Client: My target is a branched-chain amino acid aminotransferase from Paenibacillus, and my starting design is a 92-residue minibinder.

Target: MGLDYQFILIMQESYRDKLFEYVRKNGSLDYGGCASLHFEMDSFIFKYLEGGYDWKPHYDKAEIERFIEPNGKASIGCIYISIKKLDGPNDEIEVSFTAATSDMSRLFEDSISISKWFTDLSIEINSIITYLDLEDDGARIIYFKGLPVHLDLKGDSHLGNLGNNFFDIVKEFSIRYEHFRE

Starting design: MKKVTDENLELSEETLFDILRQIHKKKREETGDKNPDLTAEDVLSNPLFQKLVKKAKEEGNEKLLENIRLIVYAFFGNEEDLKEYLERVEKM

Modelled complex:
């Protein structure tokens, strides 16, 4: 597989039902453990539907319209959902939403609408931390303890259980904030 | 989520996040937006945030001051005026 970017949420297991209700309300669950999620259309989603970043534009309107819901949102799938129980004293789970292709991974990285979808989910299920795992390119934290953020980290992106680790992670992986003191 | 006031202001990382959540909650209430962005002015002009910074400096709490700078970086690091925001924190 090429790039497999993931949106990852660390959350309380007690919100599991609310997570899946959100997915069903704002998407559909397919057989085989994946979902088609409904995002507000943006220019990156439109480009993705035309054939992705590595393709010449494809002007077949009928093919694009298959991915447009009656409410005008774009249906993007297959997005793989997995849940992993975390070790520790607090019944926490890691939920990942994994892009199926390299083009979808780049869409996850570029689309503001998709980032908003996951921030809105984070609010609904009271996420502890939500981030986009960019593999060897690092991570992008989009939500932490009730606050939307935008923080790009470089280096190894596996963050694990991040309870009280936010500041250590920011310090270790951020570019040098000291350079802003010139 | 704990309501922070002048009377219960503790020098802790959790108090810093509680103040930020109070700012965000106020902005949600004022705008009707479920997920508004916080601006530098929302945070830096807040009296409890300013008091936290001042008290941390007075007590020599360098770890909390570093975490405060990291918050400014984390929220506003893409803005042209980041250096100015960090300088404002240092002058509080």
């Amino acid at each position: 597989m090429g790039l497999d970017y993931q949106f990852i949420l660390i959350m309380q297991e007690s919100y599991r039902d609310k997570l899946f209700e959100y997915v069903r309300k704002n998407g559909s669950l397919d057989y085989g453990g994946c979902a088609s999620l409904h995002f507000e259309m943006d220019s990156f989603i439109f480009k993705y539907l035309e054939g992705g970043y590595d393709w010449k534009p494809h002007y077949d309107k009928a093919e694009i319209e298959r991915f447009i819901e009656p409410n005008g949102k774009a249906s993007i799938g297959c997005i793989y959902i997995s849940i992993k129980k975390l070790d520790g004293p607090n019944d926490e789970i890691e939920v990942s939403f994994t892009a199926a292709t390299s083009d979808m991974s780049r869409l996850f990285e570029d689309s503001i609408s998709i980032s908003k979808w996951f921030t809105d989910l984070s609010i609904e299920i009271n996420s502890i931390i939500t981030y986009l795992d960019l593999e060897d390119d690092g991570a992008r934290i989009i939500y932490f303890k009730g606050l939307p953020v935008h923080l790009d980290l470089k280096g190894d992106s596996h963050l694990g259980n991040l309870g009280n680790n936010f500041f250590d992670i920011v310090k270790e992986f951020s570019i040098r904030y000291e350079h802003f003191r010139e | 989520m704990k309501k922070v006031t002048d009377e219960n202001l503790e020098l802790s990382e959790e108090t810093l996040f509680d103040i930020l959540r109070q700012i965000h909650k106020k902005k949600r209430e004022e705008t009707g937006d479920k997920n508004p962005d916080l601006t530098a002015e929302d945070v830096l002009s807040n009296p409890l945030f300013q008091k936290l910074v001042k008290k941390a400096k007075e007590e020599g709490n360098e770890k909390l001051l570093e975490n405060i700078r990291l918050i400014v970086y984390a929220f506003f690091g893409n803005e042209e005026d980041l250096k100015e925001y960090l300088e404002r924190v240092e002058k509080m």

How does the binder sit?

Consultant: The structures and binding outcomes we discuss are computed predictions, not measurements. On binder helix 1, F17, L20, R21 and H24 gather around target L147. Helix 4 lays L70, I71, Y73 and A74 across a largely hydrophobic surface that includes target F166, F167, V170 and Y177. Helix 5 covers target F180, while binder loop residue N35 reaches target T119, I123 and P148.

Client: Binder L38, in a loop, just grazes target L147. What is the expected binding outcome of L38A?

Consultant: Probably diminished binding, so the starting design remains the running best. The candidate has no reliable placement on the target. Leucine's bulk may support the binder's loop in a way alanine cannot.

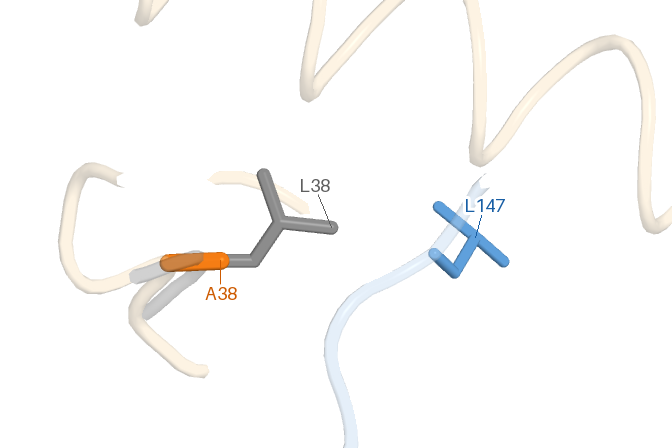
L38A beside target L147, with the old side chain gray, the new one orange and the target blue. Only one of the repeated predictions is pictured each time, with dashes for its possible hydrogen bonds; only those that persist from model to model count as bonds in the text.

Client: Say we put L38Y at that same spot by target L147. Gain, loss, or no real change in binding?

Consultant: No real change is predicted, so leucine stays. Tyrosine brushes target P148, and binder N35 and Y73 gain hydrogen bonds, while L82 loses target F180. Taken with alanine, this suggests that position 38 needs bulk more than a particular contact.

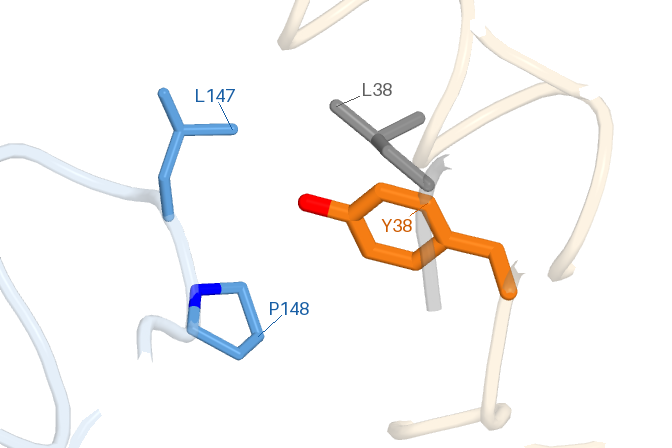
L38Y with target L147 and P148.

Client: Binder L70, on helix 4, rests against target V170, K171 and Y177. Will L70Q let the binder engage the target more strongly?

Consultant: No, less strongly, by the prediction. No dependable bound arrangement emerges. Glutamine's polar amide probably suits this greasy patch poorly, since burying it costs hydrogen bonds to water.

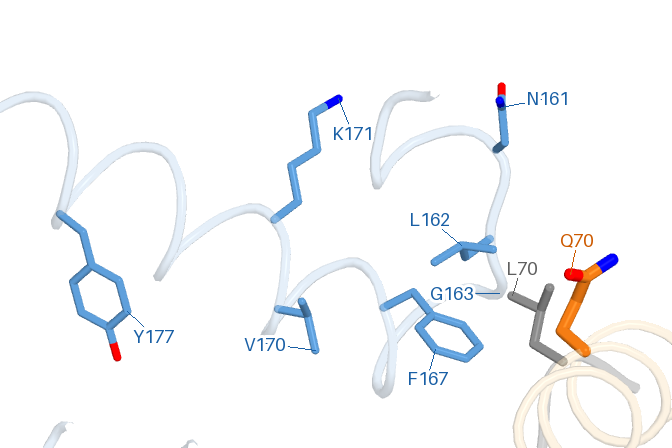
L70Q with nearby target residues, including F167, V170, K171 and Y177.

Client: Binder N67, also on helix 4, leans on target F167. With N67Q, is binding tightened or loosened?

Consultant: Seemingly neither, as modelled, so asparagine stays. Glutamine meets the same ring, and lengthening the amide side chain by one carbon appears to add little.

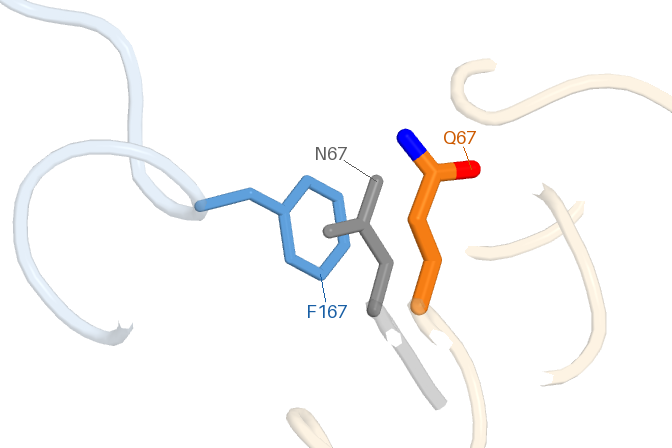
N67Q beside target F167.

Client: Binder H24, on helix 1, lies against target L147 and P148. Is the H24L candidate worse at binding than the running best?

Consultant: No, it is predicted to be better, and it becomes the running best. Leucine only skims target G146, L147 and P148, so closer packing does not explain the gain. A nonpolar side chain may simply suit this loop better than histidine.

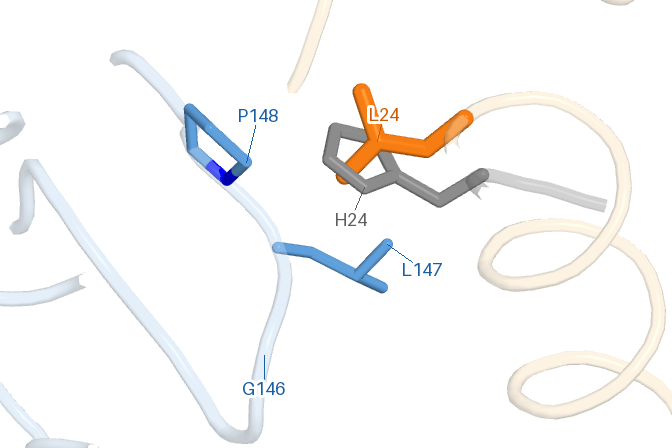
H24L with target G146, L147 and P148.

Client: With H24L in place, binder E66 on helix 4 forms a salt bridge with target R181. What binding outcome should I expect from E66W?

Consultant: Probably greatly diminished binding. The candidate cannot be placed with confidence. Tryptophan removes the negative charge and adds a large ring, and either could be responsible.

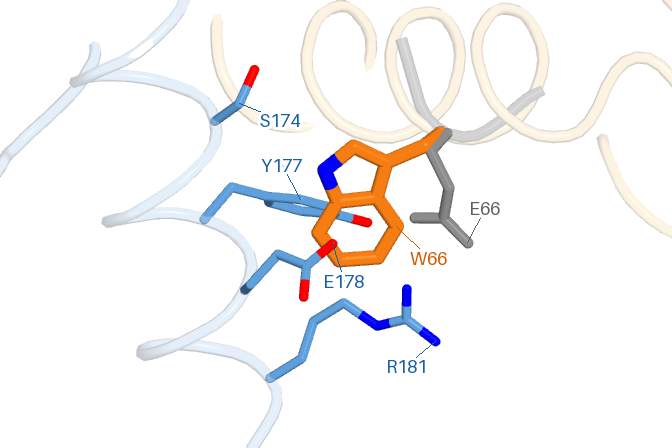
E66W laid onto the earlier design's pose, with target S174, Y177, E178 and R181.

Client: Binder R28, on helix 1, makes only glancing contact with target I123. Say we engineered in R28E. Gain, loss, or no real change?

Consultant: A large predicted loss, with no trustworthy pose. That faint contact hardly accounts for it. One possibility is that reversing the charge brings repulsion from target D120 and E124, on the same helix as I123.

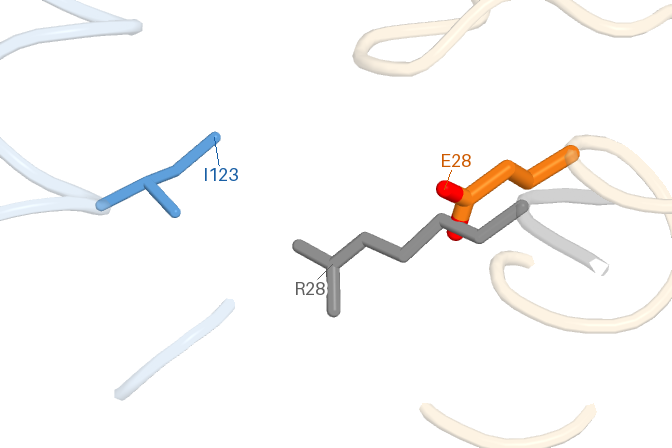
R28E beside target I123.

Client: Binder F75, on helix 4, presses on target L147 and V149. Will F75I let the binder engage more strongly?

Consultant: Yes, far more strongly in the prediction, so F75I joins H24L in the running best. Isoleucine lightly touches the target loop from L147 to H150. Binder I71 now reaches target L147, while binder F17 loses target F166. The smaller side chain may let helix 4 settle more comfortably against the loop.

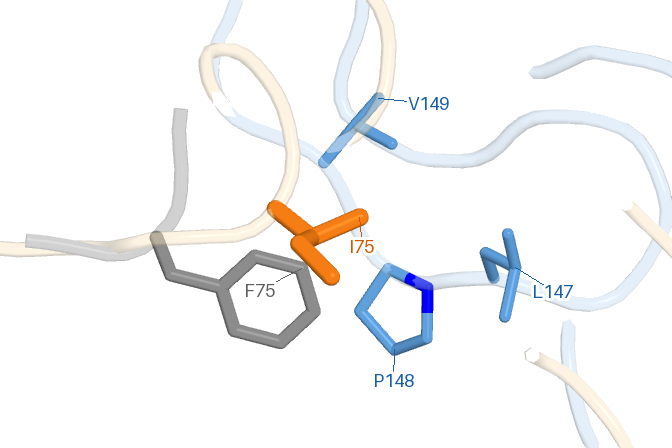
F75I with target L147, P148 and V149.

Client: Binder R21, on helix 1, hydrogen-bonds to the backbone of target K145 and lies along G146 and L147. Does R21V tighten or loosen binding?

Consultant: It loosens it greatly, by the look of the prediction, and leaves the pose uncertain. Valine's short side chain cannot donate that hydrogen bond, which probably helps anchor helix 1.

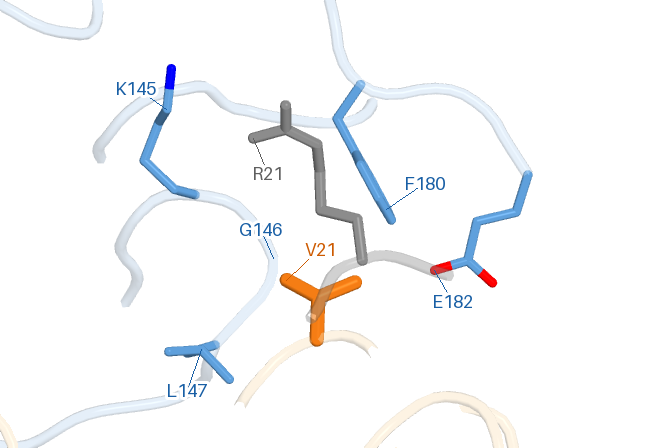
R21V with nearby target residues, including K145, G146 and L147.

Client: Binder L70 now sits against target F167 and Y177. Is the L70M candidate worse at binding than the running best?

Consultant: Yes, it is computed to be worse. Methionine keeps target Y177 but trades F167 for V170. Hydrophobicity alone seems insufficient here, and a flexible, unbranched chain may fill the space less well.

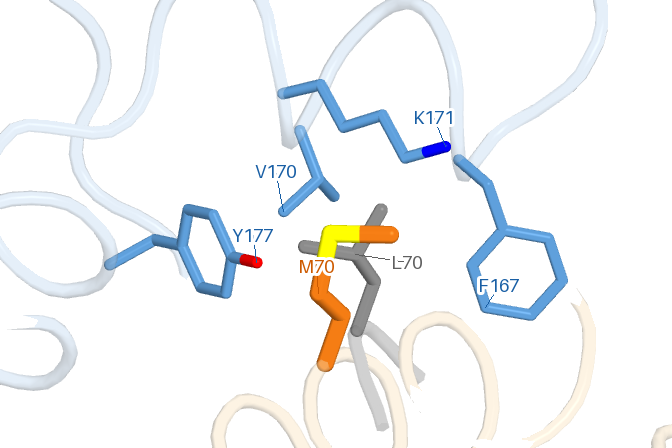
L70M with target F167, V170, K171 and Y177.

Client: Binder N67 still contacts target F167. What is the expected binding outcome of N67F?

Consultant: Probably diminished binding. The binder shifts, and the new ring only grazes target F166 and V170. Binder F17 loses target F167 and binder I71 loses target L147, although binder E14 gains a salt bridge to target K145. Since glutamine is tolerated, the rigid ring may be too bulky for the existing fit.

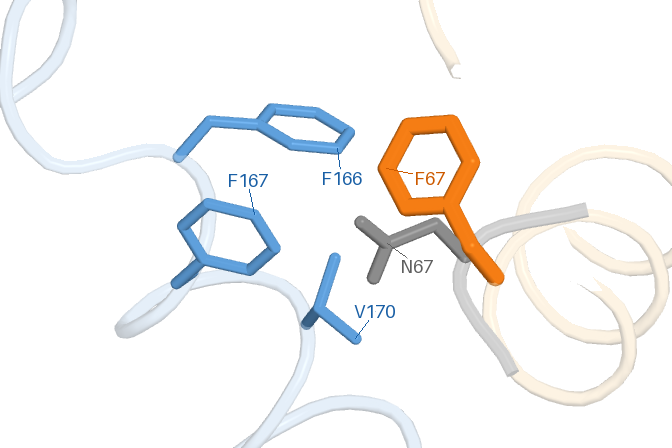
N67F with target F166, F167 and V170.

Client: Binder A74, on helix 4, nestles against target V149 and shares a backbone-to-backbone hydrogen bond with target H150. Say we introduced A74S. Gain, loss, or no real change?

Consultant: A predicted loss. Serine keeps both contacts and adds target L151. Again binder E14 pairs with target K145, and binder I71 loses target L147. My inference is that a hydroxyl sits poorly in this snug, nonpolar spot.

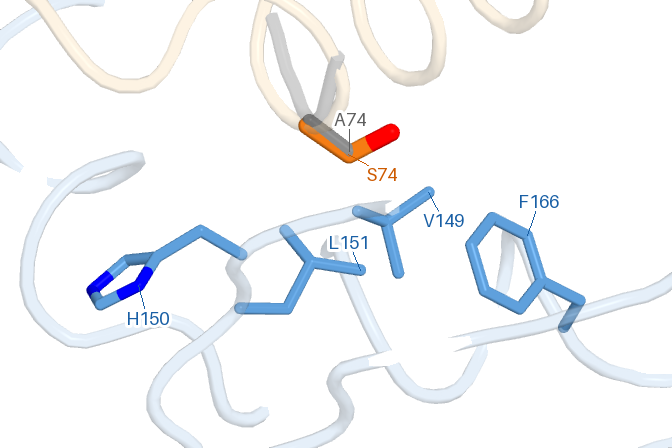
A74S with target V149, H150, L151 and F166.

Client: In the running best, binder loop residue N35 rests on target I123. Will N35S let the binder engage more strongly?

Consultant: Yes, more strongly, as modelled, and the substitution is carried forward. Serine hydrogen-bonds to target K116 and D120, adds a backbone hydrogen bond to K116, and touches T119. Binder D33 gains a salt bridge with target K116, though it also nears the like-charged D120. A small polar residue probably lets the loop draw closer to this target helix.

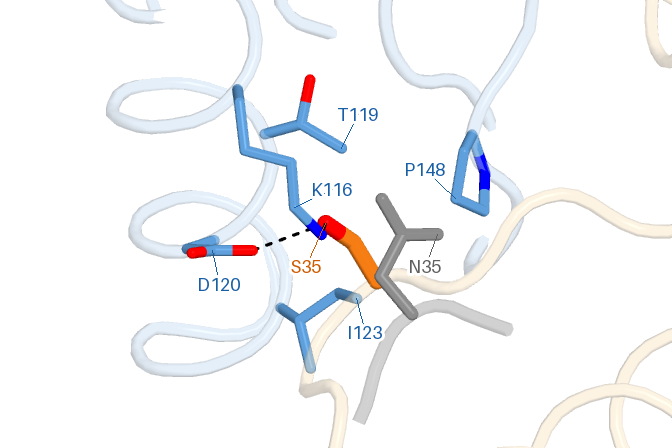
N35S with target K116, T119, D120, I123 and P148.

Client: S35K would replace that serine, with its bonds to target K116 and D120. Is binding tightened or loosened?

Consultant: Much loosened, going by the prediction. Lysine lies against target D120 and I123, but the hydrogen bonds disappear, as does binder D33's salt bridge. Its length seems to disrupt the close fit, despite a charge that complements target D120.

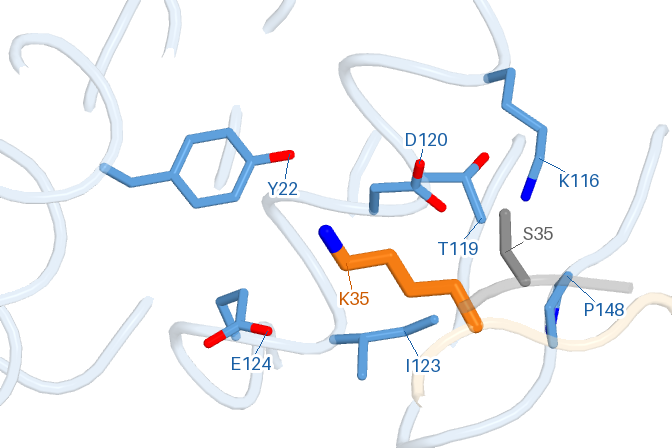
S35K with nearby target residues, including K116, T119, D120 and I123.

Client: Binder L70 currently contacts target F167, V170, K171 and Y177. Is the L70I candidate worse at binding than the running best?

Consultant: No, it is predicted to be about equivalent, so leucine stays. Isoleucine meets the same residues, and binder D37 gains a hydrogen bond to target H150 without evident benefit. Set beside glutamine and methionine, this suggests a preference for a branched hydrophobic side chain.

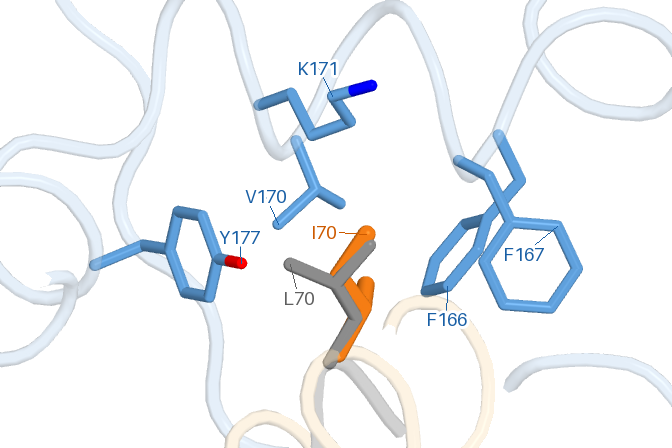
L70I with target F166, F167, V170, K171 and Y177.

Client: Which design comes out best overall?

Consultant: H24L+F75I+N35S, which is predicted to bind far better than the starting design, with a confidently modelled interface.

Its sequence: MKKVTDENLELSEETLFDILRQILKKKREETGDKSPDLTAEDVLSNPLFQKLVKKAKEEGNEKLLENIRLIVYAIFGNEEDLKEYLERVEKM

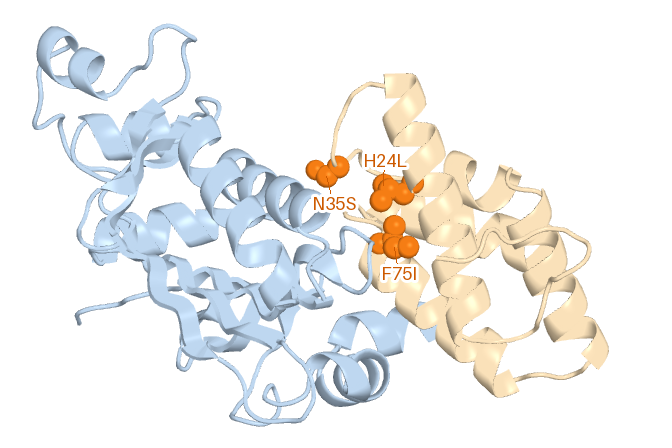
The whole final complex, with the target pale blue, the binder pale orange and the H24L+F75I+N35S side chains as orange spheres.

Client: What does this target want from a binder?

Consultant: The predictions favor hydrophobic cover for target L147 to V149, and for F166, F167, V170, Y177 and F180. Binder F17, L20, I71, Y73, L82 and L86 supply much of it, though no candidate varies them. Alongside these, the favored binder residues are leucine or isoleucine at 70, alanine at 74, leucine over histidine at 24, and isoleucine over phenylalanine at 75. Position 38 appears to need bulk, while 67 accepts either amide.

Around that core, they favor polar anchors: binder R21 for the backbone of target K145, binder S35 for target K116 and D120, and binder E66 for target K171 or R181. They argue against large rings at binder positions 66 and 67, polar groups at 70 and 74, methionine at 70, valine at 21, lysine at 35, and glutamate in place of R28.